# Minibinder edits against prefoldin subunit 1

The target was prefoldin subunit 1 from Pancrustacea.

Target sequence: MSKGEPDQELKKAFMELHGKMQETNQKLRIADVQVESLKKQIVHAQLTDKEIQSLGGSTRVYESVGRMFLLTDIPMVRENLKAKVAKCNDKITTLQGNKEYLERSMQESQNNLREMIKLKQSVGAA

Starting binder: SSSKAEEMAREGKRILRNGSPEEFEEALLAGLEAVNEALYNGDPEAEEYSQAAREFFDRFASR

The predicted pose of the binder on its target:
Amino acid sequence: MSKGEPDQELKKAFMELHGKMQETNQKLRIADVQVESLKKQIVHAQLTDKEIQSLGGSTRVYESVGRMFLLTDIPMVRENLKAKVAKCNDKITTLQGNKEYLERSMQESQNNLREMIKLKQSVGAA
Amino acid sequence: SSSKAEEMAREGKRILRNGSPEEFEEALLAGLEAVNEALYNGDPEAEEYSQAAREFFDRFASR
Repeated sequence: MSKGEPDQELKKAFMELHGKMQETNQKLRIADVQVESLKKQIVHAQLTDKEIQSLGGSTRVYESVGRMFLLTDIPMVRENLKAKVAKCNDKITTLQGNKEYLERSMQESQNNLREMIKLKQSVGAA
Repeated sequence: SSSKAEEMAREGKRILRNGSPEEFEEALLAGLEAVNEALYNGDPEAEEYSQAAREFFDRFASR
């Protein structure tokens, strides 16, 4: 049994894992940036709601929609802020699930290479 | 003055000369973990880690 032929399959598996590591880690970093952006949006919405709460119930508040201002009351503005927080949290949950999937997939590929390395060592020891 | 990638390459060469089979396996797995960590952190030396791990792996595969 030639060392070159089994070694080529092992080398191919290593190169494929290396490429997967680069791709996966790039995706994980992007997801982390997206999560942090969503967390900032949540904090901003919560601070806005706190400011509105301090104004009292009879104050009219203009909600910004692009370059147009709509006349709204405080309960409607606060409900819109709650909806935005809920949407951001849903997106964070999805991103965290995607990260977990990518991490498991990379771990499985690393485990496969580990088994191939162990097999080569046991044959060489014999 | 020495980078972590240079240190990894130097240790790999030592293990290839005088290492036990268990040290070889541990070095290969440690090298992969170092590459993964460098890539995750966006380490500007990630390519040096990858090169060191690849060179060690190529010499292991040739034995």

All structures and binding effects here came from computation rather than measurement.

## The binder's C-terminus

R63E was predicted to make the first candidate a looser binder than its parent, the starting design. It reversed the charge of the binder's last side chain, in a loop. Neither version could be placed reliably on the target, so no contacts explained the drop.

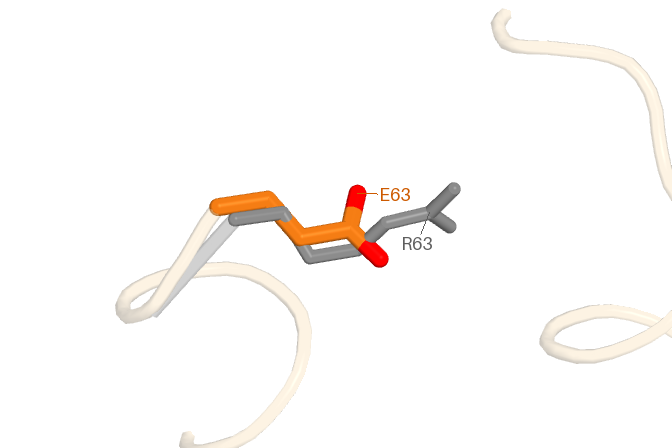
R63E, with the old binder laid onto the new pose, the old side chain gray and the new one orange; target residues, otherwise blue, are too distant to appear. Dashes in these pictures mark polar contacts in a single prediction; a bond that most other predictions lack is treated as absent in the text.

With R63P, the binder was expected to bind worse. Proline removed the charge and restricted the backbone, but the binding mode remained uncertain, as did the cause.

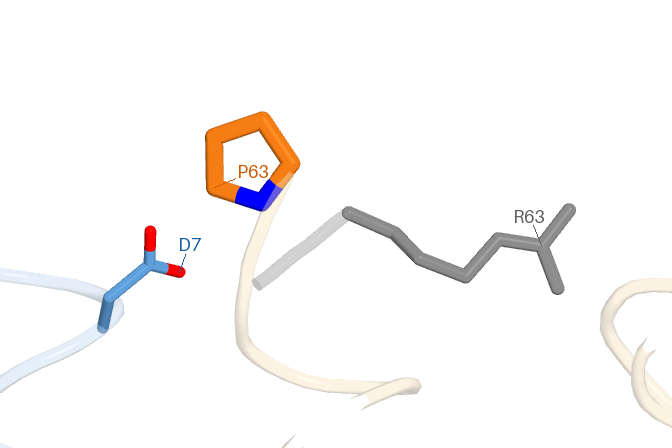
R63P near target D7, with the old binder laid onto the new pose.

## Along binder helix 2

L39T was predicted to compromise binding. Threonine is smaller, more polar and less suited to a helix than leucine. Any of these could have mattered, though neither complex was defined well enough to tell.

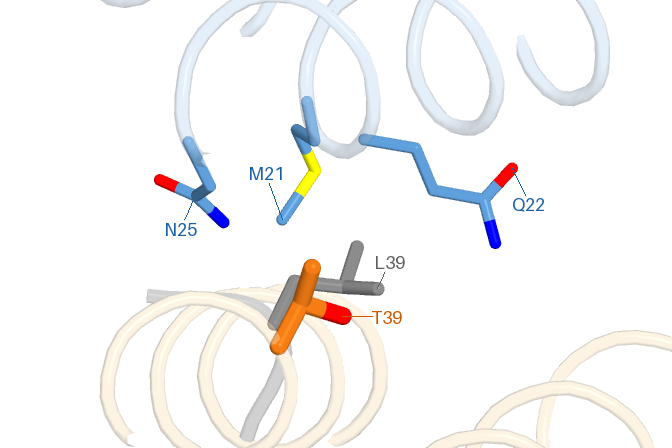
L39T with target M21, Q22 and N25.

The predicted affinity with N36V trailed the parent's. A polar amide in helix 2 became a branched hydrocarbon that cannot hydrogen bond. With the binder's placement still unsettled, the loss could not be tied to a contact.

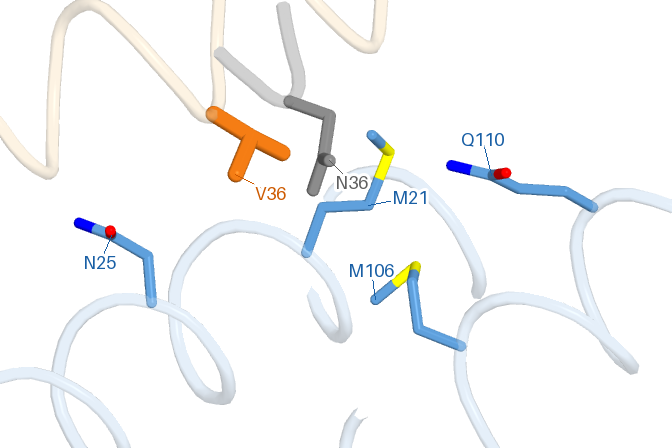
N36V with target M21, N25, M106 and Q110.

L28A was predicted to make the binder tighter, and this candidate became the parent. The complex now had a credible arrangement, although binder A28 only grazed target I117. Removing bulk may have let the neighbouring side chains settle against the target.

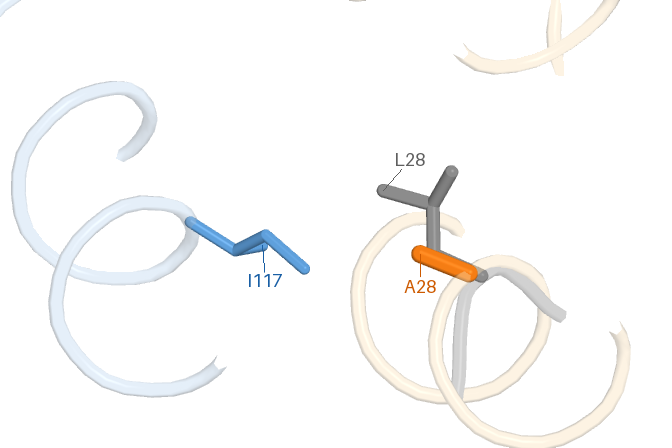
L28A beside target I117.

## Around target H18 and N25

With S50L, the binder was expected to bind far worse. In helix 3, binder S50 had rested against target H18 and hydrogen bonded to it, whereas the candidate had no dependable placement. Leucine cannot make that bond and was perhaps too large for the space.

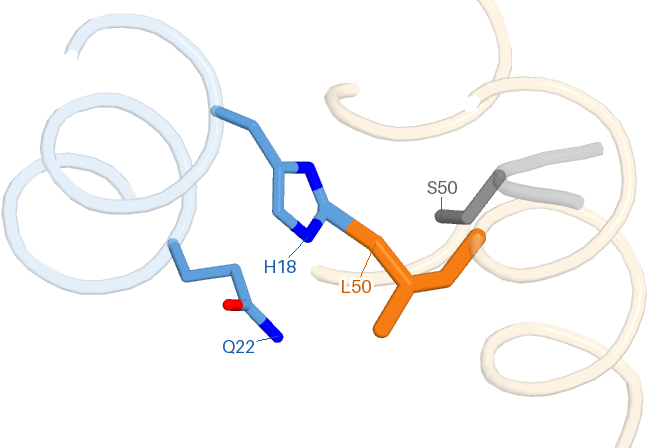
S50L with target H18 and Q22.

Y40L was predicted to compromise binding severely. The parent's tyrosine, in helix 2, had leaned on target N25, and with leucine the binding mode became uncertain. A purely aliphatic side chain may have been a poor match for this largely polar stretch.

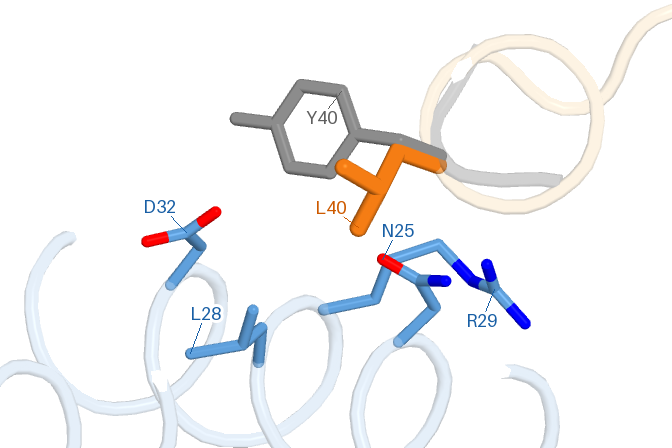
Y40L laid onto the parent's pose, with target N25, L28, R29 and D32.

The computed affinity with L39M roughly equalled the parent's, and leucine stayed. Binder L39 had lain against target M21, Q22 and N25, with a backbone hydrogen bond to target R29. Methionine kept the packing and reached target H18, but that bond disappeared, as did binder A61's contact with target L10. The changes may have offset one another.

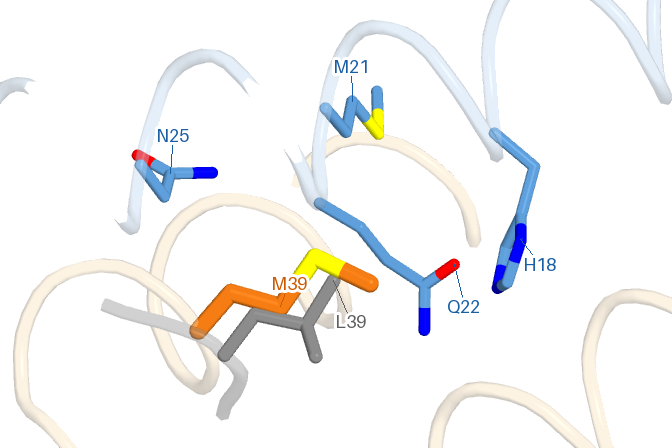
L39M with target H18, M21, Q22 and N25.

L39D was expected to make the binder much looser. Leucine's fit against target M21, Q22 and N25 gave way to an unresolved complex. Together with the threonine and methionine candidates, this suggested that the position needed a sizeable, helix-friendly hydrophobic residue.

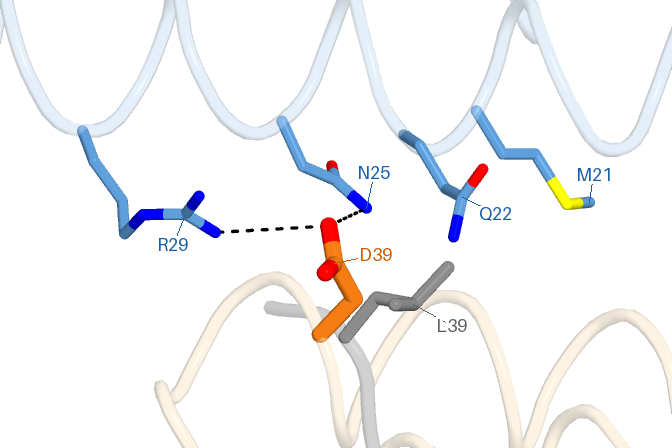
L39D with target M21, Q22, N25 and R29.

## Around target R114 and I117

With F60G, predicted binding was far worse. The binder's ring, in helix 3, had spanned target L10, I117, K120 and Q121, and without it the binder could not be positioned reliably. Glycine removed that packing surface and may also have frayed the helix.

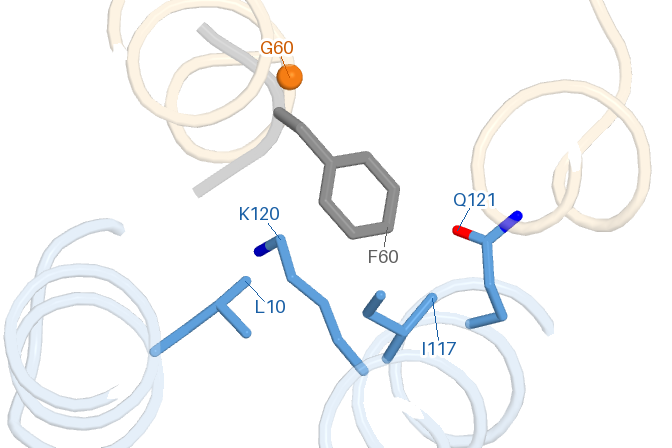
F60G laid onto the parent's pose, with target L10, I117, K120 and Q121.

L29M was predicted to improve binding and was carried forward. In helix 2, leucine had touched target R114, while methionine also reached target Q110. Binder E25 gained a salt bridge to target R114, although binder A61 lost contact with target L10. The longer, flexible side chain plausibly fitted better along these long polar residues.

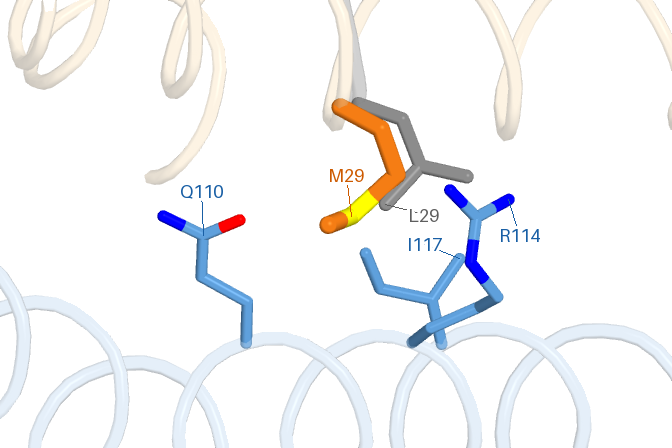
L29M with target Q110, R114 and I117.

The modelled affinity with F57R fell far behind the parent's. Binder F57, in helix 3, had sat against the hydrophobic target residues F14, L113 and I117. The arginine candidate found no convincing arrangement, presumably because burying a charge there was costly.

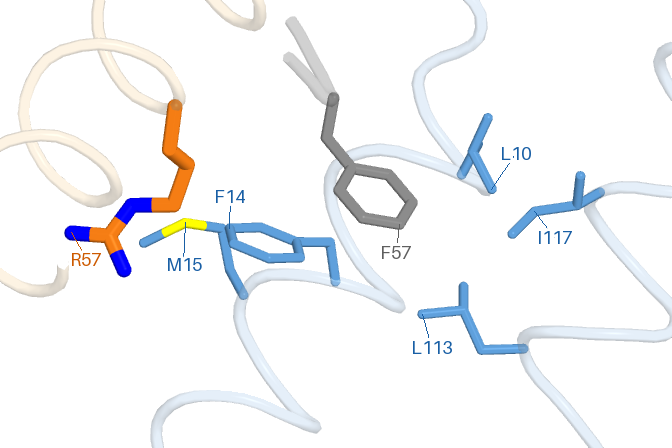
F57R laid onto the parent's pose, with target L10, F14, M15, L113 and I117.

E25G was expected to loosen binding. The helix 2 glutamate had formed a salt bridge with target R114 and lain along target I117 and K118, whereas glycine merely brushed target I117 and Q121. Binder E33 took over the pairing with R114, but other contacts went, including binder Y40's hydrogen bond to target D32. A substitute salt bridge apparently could not cover for the lost packing or glycine's flexibility.

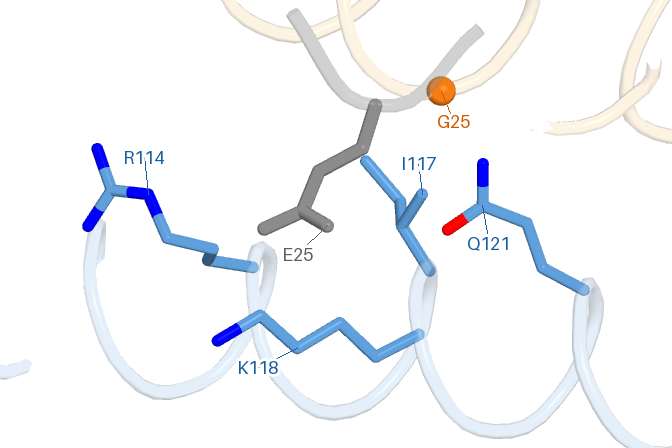
E25G with target R114, I117, K118 and Q121.

## From target H18 to D32

With S50N, the binder was predicted to bind worse. Like serine, asparagine touched and hydrogen bonded to target H18, so the local contacts did not explain the result. Farther away, binder E25 gained a salt bridge to target K118, while the binder's C-terminal end lost backbone hydrogen bonds to target D7 and K120. The larger side chain may have shifted the whole binder.

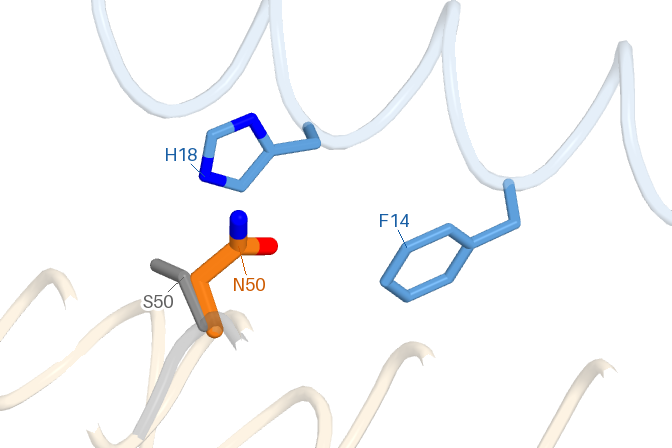
S50N with target F14 and H18.

Y40R was expected to improve binding, and the edit was kept. In this parent, tyrosine had contacted target L28 and hydrogen bonded to target D32. Arginine lay against target N25 and L28 and formed salt bridges with target D32 and E103. Its long stem and charged tip seemed to suit the patch, despite the like charge of nearby target K99.

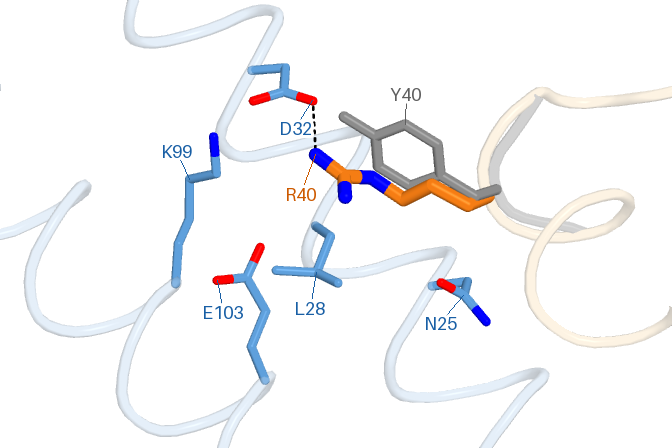
Y40R with target N25, L28, D32, K99 and E103.

## Around target L10 and F14

The predicted affinity with L32V exceeded the parent's, so this candidate replaced it. Leucine, in helix 2, had contacted target F14, L17, M21 and L113, while valine met target F14, M21 and Q110. Binder F24, M29 and V35 gained contacts with target I117, L113 and M21, respectively, though binder F57 lost target L113 and I117. The shorter side chain perhaps let helix 2 seat more evenly.

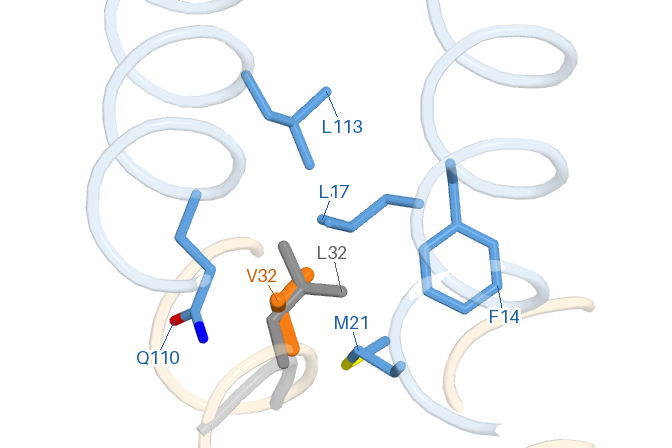
L32V with target F14, L17, M21, Q110 and L113.

F60W was predicted to make the binder neither tighter nor looser, and phenylalanine stayed. Tryptophan preserved the contacts with target D7 and L10, reached target K120 and hydrogen bonded to target Q121. Since the additions brought no clear gain, either aromatic ring seemed to supply what glycine had lacked.

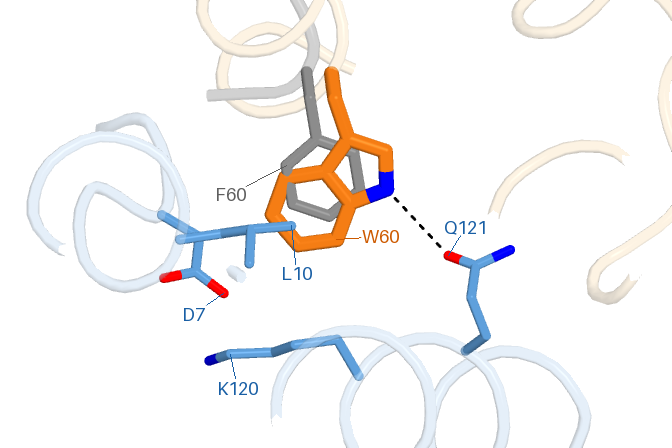
F60W with target D7, L10, K120 and Q121.

With A53S, the binder was expected to bind worse. In helix 3, alanine's methyl group had rested on target F14, whereas serine hydrogen bonded to target H18. Among other shifts, binder V32 lost its packing with target F14, and binder S50 with target H18. The new bond apparently did not repay the lost nonpolar contact.

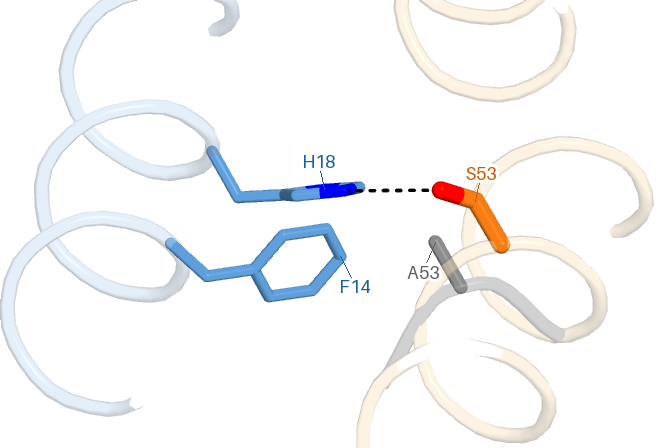
A53S with target F14 and H18.

## The whole interface

The best design combined L28A, L29M, L32V and Y40R. It had a confidently modelled interface and was predicted to bind far better than the start.

Final binder: SSSKAEEMAREGKRILRNGSPEEFEEAAMAGVEAVNEALRNGDPEAEEYSQAAREFFDRFASR

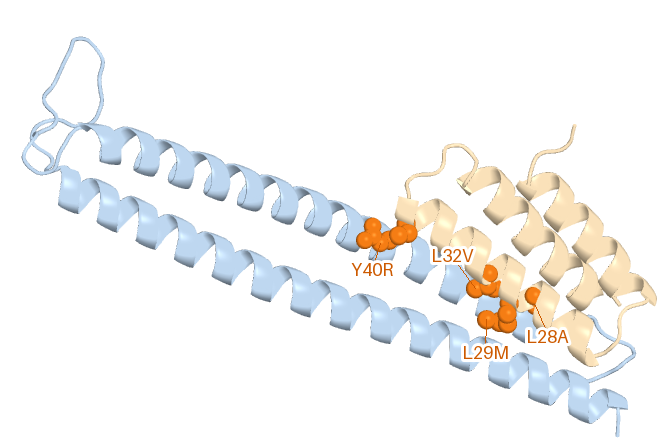
The final complex, with the target pale blue, the binder pale orange and the side chains that differ from the start as orange spheres.

The predictions favored a nonpolar binder face over target L10, F14, M21, L113 and I117, with bulk in particular places. On the binder, that meant phenylalanine at 57, an aromatic ring at 60, methionine at 29 and leucine or methionine at 39, but the smaller alanine at 28 and 53 and valine at 32.

Around that face, they favored polar side chains matched to their partners: binder E25 with target R114, the small binder S50 with target H18, and binder R40 with target D32. Binder N36, which hydrogen bonded to target N25 in the final model, was preferred over valine, and binder R63 over glutamate or proline, though both were tested only while the placement was uncertain.

The binder edits to avoid, by these predictions, were glycine at 25 or 60, arginine at 57, short polar or acidic residues at 39, leucine at 40, larger side chains at 50 and a hydroxyl at 53.